Client: My target is an SH3b domain-containing protein from Pseudomonadota: MKHGFLRLILACSAASASFAAPALEYKSLADNAILYDAGSTKAQPQFILLKGTPVEVIVTVDKWLKVREQGGGMGWVERGSISDSQQVIVSAATADVRQRAEESAPLVFQGSKGLLLEVLEKPVGAWLKVRHRDGQSGYVSLKSVWGI

My starting nanobody is: EVQLVESGGGLVQPGGSLRLSCAASGFTFSSSWMSWVRQAPGKGLEWIGRIKPGGSTNYNPSLKSLVTISRDNSKNTLYLQMNSLRAEDTATYYCARILDPDDDSENPYRYNLDYWGQGTTVTVSS

Predicted structure:
């Protein structure tokens, strides 16, 4: 019996690759950027992300990056929109930036949601060393920021 | 039907001033956040700034000294005042409506743009 039999066999083709997902790659914008709905200057502009906004890189195709912002919005930017410096964005209602990497340390300042902070060092435990654009620096809890 | 129509573009000498208008219809302009965006020849789009219903503004830092955004809610009109114009300010200027702005954030980082005008062209040349 050979009619349509192979319809298939779909179940047999499950031998496929399981790729380990790559680690998340976060970048920050070098300037204010317009995000497009496709990787082309002829595509429709969708939204604007302000300078320094951290984004998660999902796909890279030639000079275009598909990125996701902290609210889940996706769009395409040109590779030239990516900064060499890394920033995080305050995602909590408020973020305490402290003199040392501990909850009991004195506050240096408090940031409200949406504030951008330059990353100075890789995270250590639950803490990130950051700098405000006015020059103040300190340690913020990783729970209070997005982009690293 | 949402419509945004820019006007007031033209030829201006370096150092000159120009005021652009954007006539809005088909939505409640007085409660909408609005933005200006420009595109220089051969370049990508560049965000200029935005204005809230109550008149509070935020500008692209590189353009802040050049531009002033204002609105007249009784005329459903958005304005862009430009001063001390330079050759690099030659561009097509678009107004756009912002959809669902984050009113709760003190530091909004994103503006969704859902309607655009057709643009008005400004040429800065001696």
């Amino acid at each position: 019996m050979k009619h349509g039999f192979l319809r298939l066999i779909l179940a047999c083709s499950a031998a496929s690759a399981s790729f380990a997902a790559p680690a998340l790659e976060y970048k920050s914008l070098a300037d204010n950027a317009i995000l497009y709905d496709a990787g082309s200057t002829k595509a429709q502009p969708q939204f604007i992300l302000l300078k320094g906004t951290p984004v998660e890189v999902i796909v890279t195709v030639d000079k275009w990056l598909k990125v996701r912002e902290q609210g889940g919005g996706m769009g395409w930017v040109e590779r030239g929109s990516i900064s060499d410096s890394q920033q995080v964005i305050v995602s909590a209602a408020t973020a305490d930036v402290r003199q040392r990497a501990e909850e009991s340390a004195p506050l240096v300042f408090q940031g409200s949601k949406g504030l951008l902070l330059e990353v100075l060092e890789k995270p250590v435990g639950a803490w990130l060393k950051v700098r405000h654009r006015d020059g103040q620096s300190g340690y913020v809890s990783l729970k209070s920021v997005w982009g690293i | 039907e949402v419509q945004l129509v820019e006007s007031g573009g033209g030829l201006v000498q370096p150092g000159g001033s120009l005021r652009l208008s954007c006539a809005a219809s088909g939505f409640t302009f007085s409660s909408s956040w609005m933005s200006w965006v420009r595109q220089a020849p051969g370049k990508g789009l560049e965000w200029i700034g935005r204005i809230k219903p109550g008149g509070s503004t935020n500008y692209n830092p590189s353009l802040k000294s050049l531009v002033t955004i204002s609105r007249d809610n009784s005329k459903n009109t958005l304005y862009l005042q430009m001063n001390s114009l330079r050759a690099e300010d030659t561009a097509t200027y678009y107004c756009a409506r912002i959809l669902d702005p984050d009113d709760d954030s003190e530091n909004p980082y994103r503006y969704n743009l859902d309607y655009w005008g057709q643009g008005t062209t400004v040429t800065v040349s001696s």

How does it sit?

Consultant: All structures and outcomes here are computed predictions, not assay results. Numbering is sequential along each chain, not an antibody scheme.

The binder's CDR3 loop runs alongside a target strand, with Tyr109, Tyr111 and Leu113 forming backbone hydrogen bonds to target Leu50, Ile48 and Gln46. Binder Arg110 makes a salt bridge with target Glu69, while framework Leu45, Trp47 and Trp116 cover a largely hydrophobic patch.

Client: What do P108N and Y109I do in round one?

Consultant: Pro108 grazes target Leu50. Tyr109 rests against target Leu49, Thr53, Gln70 and Ile89 and hydrogen-bonds to Glu69 and Gly71. The variant ranks far worse. Ile109 keeps the backbone bond but loses tyrosine's side-chain hydrogen bonds, which may matter in this parent sequence.

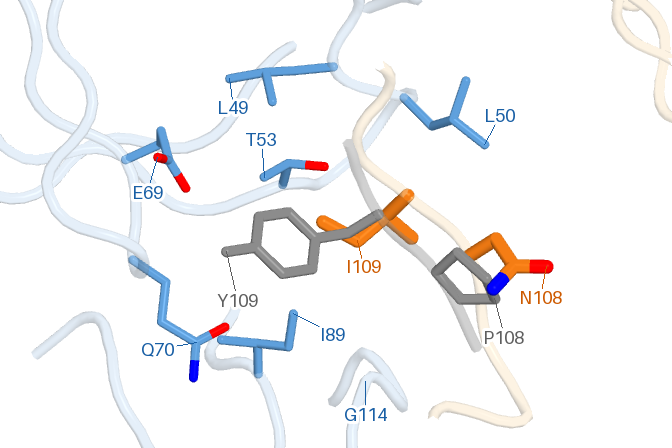
P108N and Y109I near target Leu50, Glu69 and Ile89, with old side chains gray, new ones orange and target residues blue. In every panel, a dashed line is a polar contact in that particular model; the text counts only contacts that most of the models share.

Client: And Y109T with Y111F?

Consultant: Both tyrosines pair with the target strand, and Tyr111 also leans on target Leu50. Predicted affinity falls sharply. No reliable pose emerges, so contacts cannot explain why.

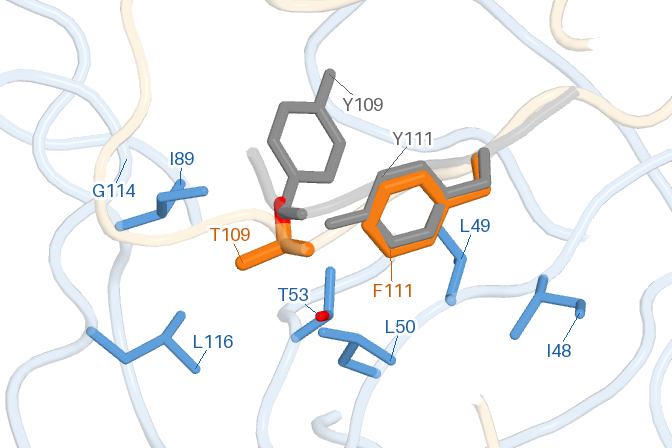
Y109T and Y111F beside target Ile48, Leu50 and Ile89.

Client: What about Y109H and Y111I?

Consultant: These replace the same strand-pairing tyrosines, and the modelled interaction gets much weaker. The backbone bonds survive, but the pose shifts, Ile111 misses target Leu50, and hydrogen bonds to target Ser112 disappear. Backbone pairing alone seems insufficient.

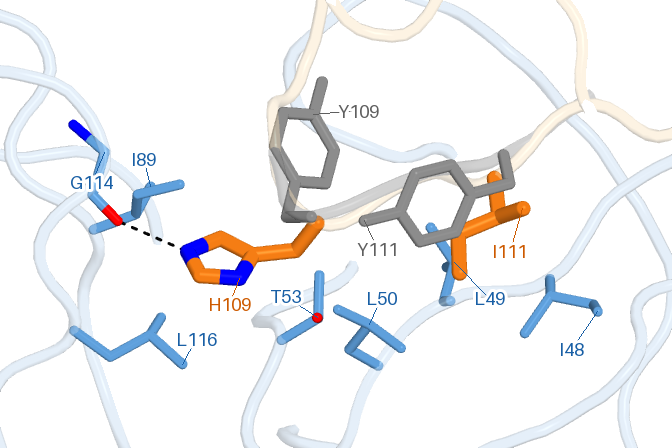
Y109H and Y111I with target Ile48, Leu50 and Gly114.

Client: Round four combines D102E, E106Y and L113K.

Consultant: Asp102 has no lasting contact, Glu106 hydrogen-bonds to target Ser112, and Leu113 lies against target Ile48. The predicted effect is strongly negative, with no dependable pose. A charge beside hydrophobic Ile48 could be costly, though the mutations are not separated.

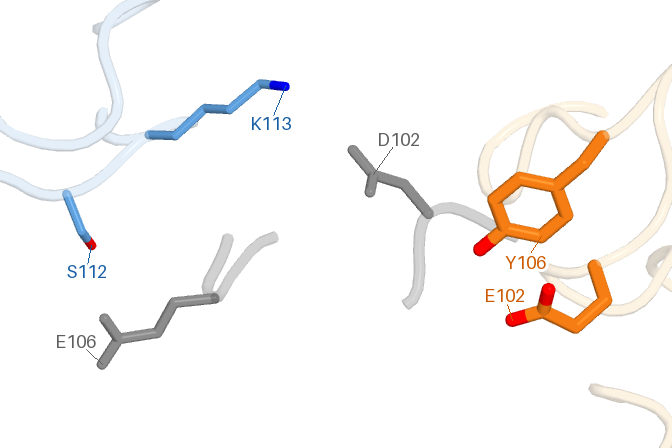
E106Y and D102E overlaid on the parent's pose, near target Ser112 and Lys113.

Client: How do Y109G and N112Y fare?

Consultant: Tyr109 has its broad footprint, and binder Asn112 touches target Phe47. This ranks far below the parent sequence. Tyr112 adds contact with target Gln46, but Gly109 retains only the backbone bond. Lost packing and a floppier loop are plausible causes.

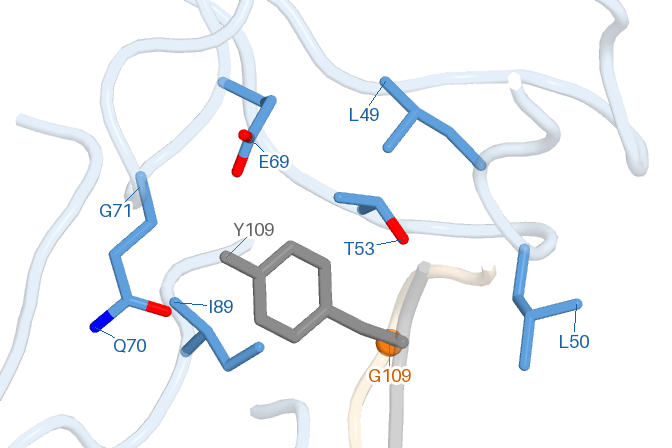
Y109G among target Leu49, Thr53, Glu69 and Ile89.

Client: And D102E, E106H and Y111H together?

Consultant: Asp102 has no steady partner, Glu106 bonds to target Ser112, and Tyr111 meets target Ile48 and Leu50. Predicted affinity drops steeply. The pose is too uncertain to suggest a cause.

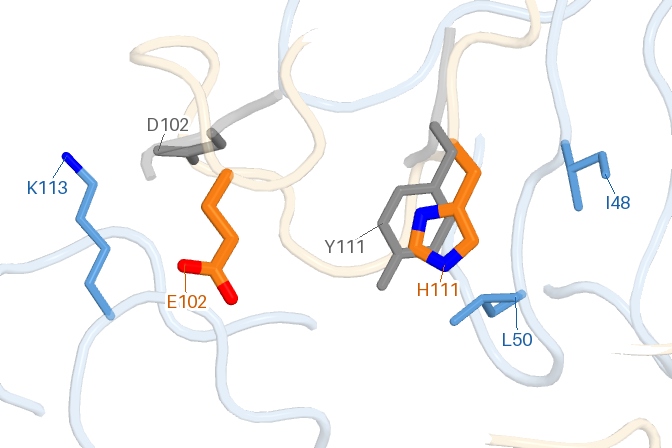
Y111H and D102E with target Ile48, Leu50 and Lys113.

Client: Round seven has S105E, Y109Q and R110W.

Consultant: Ser105 brushes target Lys113, while Tyr109 and Arg110 both engage target Leu49 and Glu69. The ranking is about the same, so the parent sequence stays. Gln109 hydrogen-bonds to target Lys51 and Thr53, Trp110 bonds to Glu69, and binder Glu105 and Asp102 engage Lys113. These gains may offset the lost Glu69 salt bridge and bonds to target Ser112.

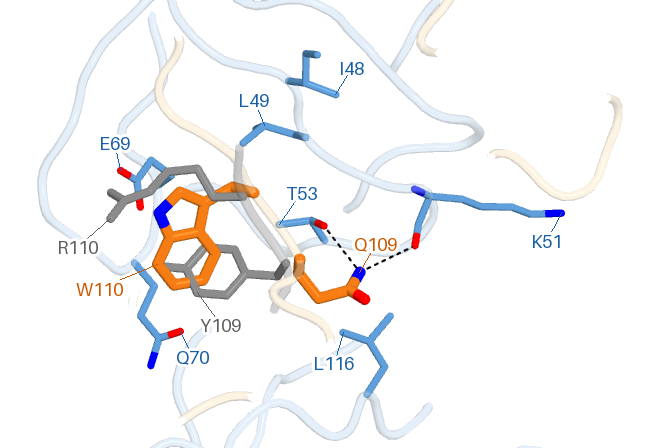
Y109Q and R110W near target Lys51, Thr53 and Glu69.

Client: What if I98F joins Y109G and N112Y?

Consultant: Ile98 makes no regular target contact, whereas Tyr109 makes many and Asn112 meets target Phe47. The modelled interaction is again far weaker. With no trustworthy pose, I can say only that Phe98 does not rescue the pair.

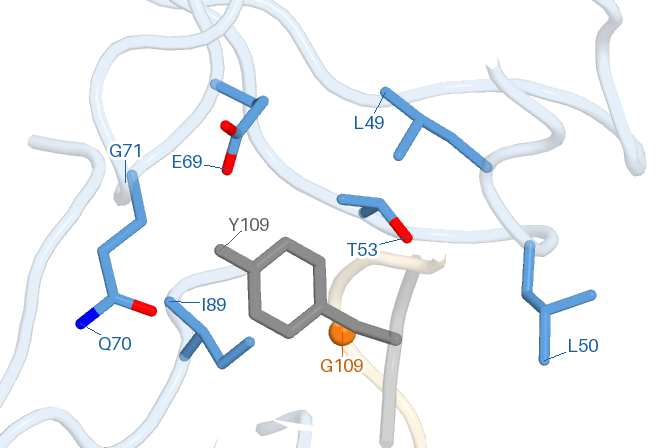
Y109G beside target Leu50, Glu69 and Gln70.

Client: How about R110Y and N112I?

Consultant: Both old residues touch target Phe47, and Arg110 bridges to Glu69. The variant ranks much worse. Ile112 still meets Phe47, but Tyr110 only skims the target, and bonds to target Ser112 vanish. Losing the Glu69 partnership probably contributes.

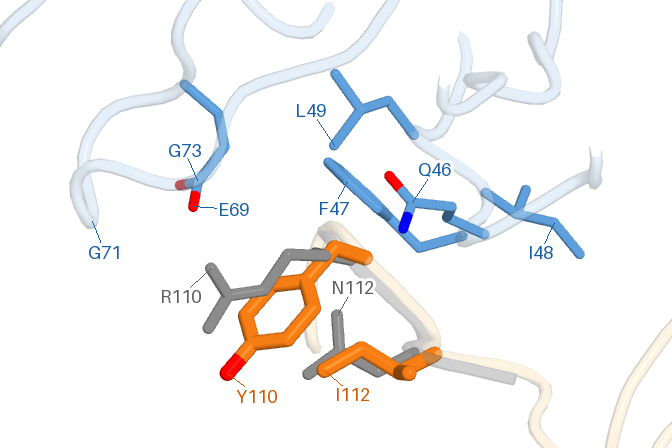
R110Y and N112I with target Phe47, Leu49 and Glu69.

Client: Round ten pairs N58L with Y111T.

Consultant: Asn58, in CDR2, has no stable target contact, and Tyr111 leans on target Leu50. The predicted effect is large and negative. Leu58 stays unengaged, and Thr111 keeps only its backbone bond. That suggests the tyrosine's packing matters, although an indirect effect of N58L remains possible.

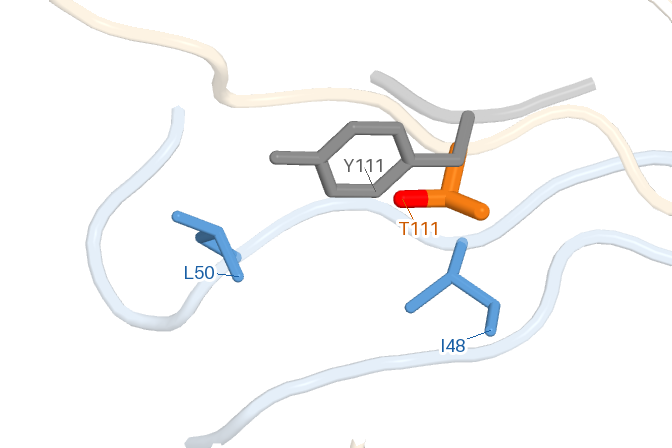
Y111T beside target Ile48 and Leu50.

Client: What happens with P108N and N112K?

Consultant: Pro108 grazes target Leu50, and Asn112 rests on target Phe47. Predicted affinity rises, and this becomes the parent sequence. The new residues make much the same contacts, but their neighbours adjust. Tyr111 gains packing on target Ile48, while Tyr109 trades its hydrogen bond to target Glu69 for one to Gln70. The loop may settle more favorably, though the contacts give no clear explanation.

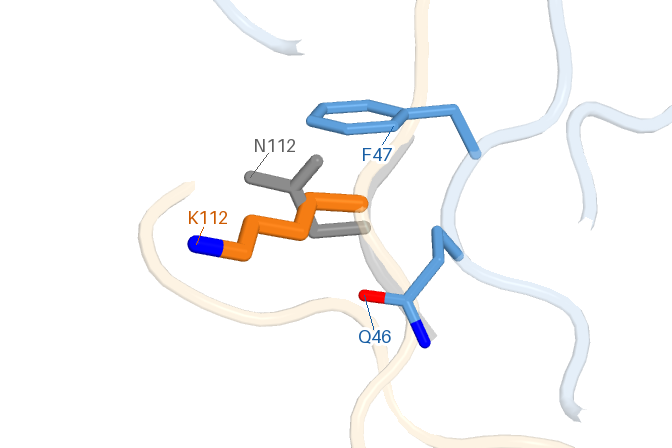
N112K next to target Gln46 and Phe47.

Client: From there, what of L99I, P101L and L113I?

Consultant: Leu99 and Pro101 lack steady target contacts, while Leu113 pairs with target Gln46 and touches Ile48. The modelled interaction gets stronger, and all three carry forward. Ile99 remains unengaged, Leu101 reaches target Phe47, and Ile113 adds packing against target Pro45 and Gln46. Fuller hydrophobic coverage of the strand is a likely reason, with no single mutation isolated.

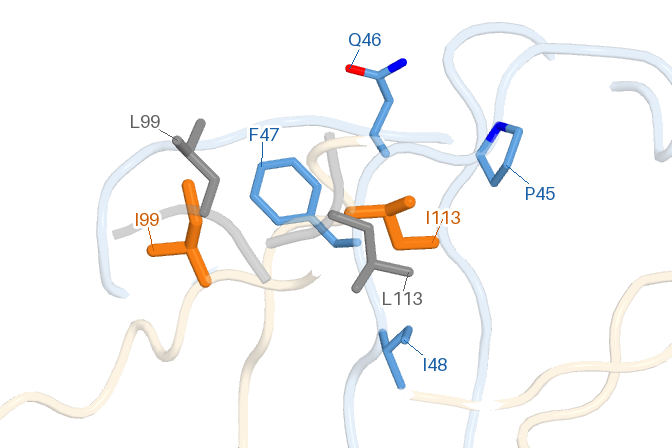
L113I and L99I with target Pro45, Gln46, Phe47 and Ile48.

Client: Round thirteen brings R110N and K112Q.

Consultant: Arg110 now lies against target Leu49, Thr53 and Gln70 while bridging to Glu69, and Lys112 touches target Phe47. This ranks worse. Gln112 keeps Phe47, but Asn110 manages only Leu49 packing and a hydrogen bond to Glu69. Reduced reach and lost positive charge may both count.

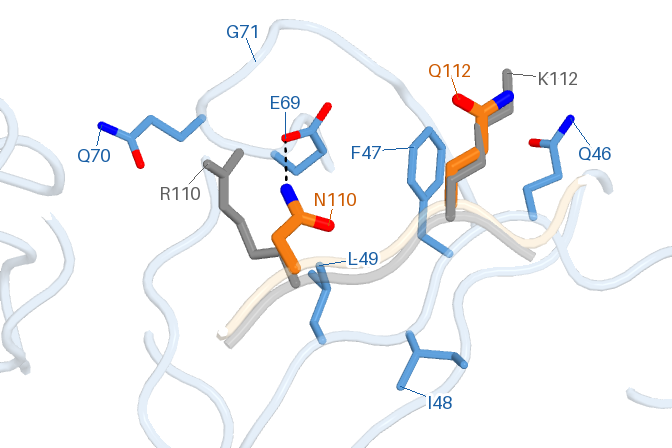
R110N and K112Q near target Phe47, Leu49 and Glu69.

Client: And D104Q with E106Y?

Consultant: Asp104 brushes target Lys113, and Glu106 has no persistent contact in this parent sequence. Predicted affinity is essentially unchanged, and neither is kept. Tyr106 gains a backbone bond to Lys113 as binder Asn107 loses its own bond there, perhaps an even trade.

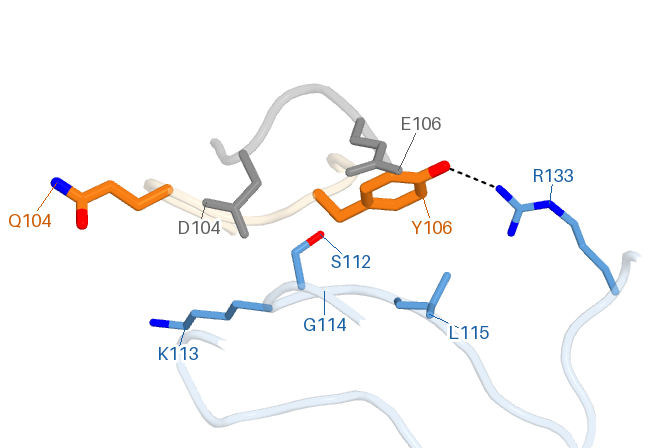
D104Q and E106Y beside target Ser112, Lys113 and Gly114.

Client: What do L101Y and N108W do?

Consultant: Leu101 sits against target Phe47, and Asn108 hardly reaches target Leu50. The predicted effect is negative. Tyr101 loses Phe47, and Trp108 adds bulk without gaining contact. Tyr109 recovers hydrogen bonds, but Arg110 sheds packing, so the losses apparently outweigh the gains.

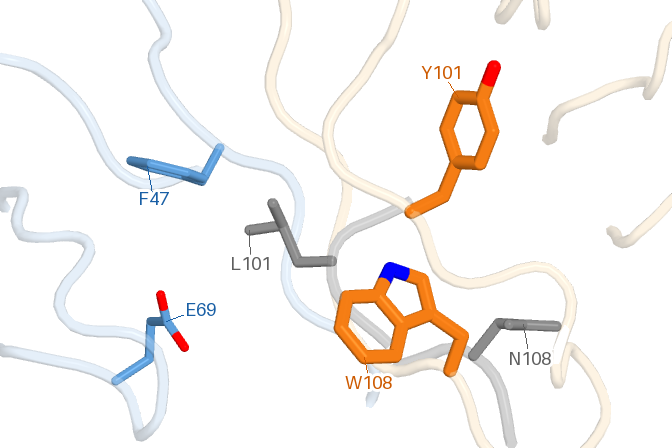
L101Y and N108W with target Phe47 and Glu69.

Client: How about D104E, R110L and Y111L?

Consultant: Asp104 skims target Lys113, Arg110 holds its salt bridge, and Tyr111 covers target Ile48 and Leu50. The modelled interaction weakens greatly. Leu110 touches target Glu69 without complementing its charge, and Leu111 misses Leu50. Either loss could contribute.

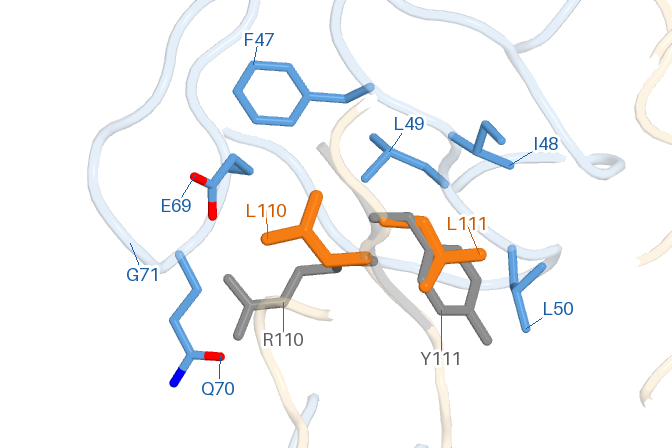
R110L and Y111L near target Ile48, Leu50 and Glu69.

Client: And N107Y with Y109I?

Consultant: Asn107 bonds to the backbone of target Lys113 and touches Gly114. Tyr109, besides its backbone bond, now rests only on target Leu50 and Leu116. The variant ranks better and becomes the parent sequence. Tyr107 spreads over target Gly114 and Leu115, Ile109 preserves the existing contacts, and binder Trp116 gains a hydrogen bond to target Gln44. Tyr111 loses its Leu50 packing, so that contact is not indispensable.

Y109I was also in round one's far worse variant. It may be tolerated here because tyrosine's side-chain hydrogen bonds are already gone, or because Tyr107 compensates.

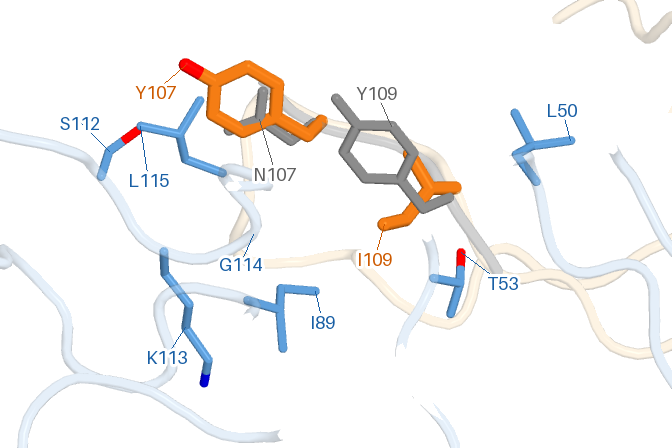
N107Y and Y109I beside target Leu50, Gly114 and Leu115.

Client: Which design is best overall?

Consultant: That one, carrying L99I, P101L, N107Y, P108N, Y109I, N112K and L113I. It ranks far above the start, and its interface is confidently predicted: EVQLVESGGGLVQPGGSLRLSCAASGFTFSSSWMSWVRQAPGKGLEWIGRIKPGGSTNYNPSLKSLVTISRDNSKNTLYLQMNSLRAEDTATYYCARIIDLDDDSEYNIRYKIDYWGQGTTVTVSS

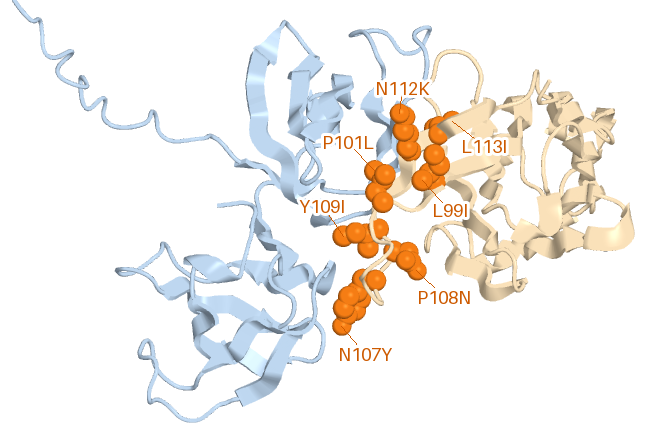
The whole complex, with the target pale blue, the binder pale orange and mutated side chains as orange spheres.

Client: So what does this target want from a binder?

Consultant: The predictions favor backbone pairing from binder positions 109, 111 and 113 to target Leu50, Ile48 and Gln46, flanked by framework Leu45, Trp47 and Trp116. Around that, they favor nonpolar packing: Leu101 and the long Lys112 side chain on target Phe47, Ile113 by target Pro45 and Ile48, and Tyr107 over target Gly114 and Leu115. Position 110 suits a long side chain that bonds to target Glu69, as arginine does. Position 109 depends on its surroundings, with tyrosine fitting the starting loop and isoleucine the final one.

They disfavor glycine at 109, losing the polar bond at 110, and possibly a charge at 113. Every variant replacing Tyr111 also ranks far worse. Because the mutations all come in groups, these preferences for individual positions remain inferences.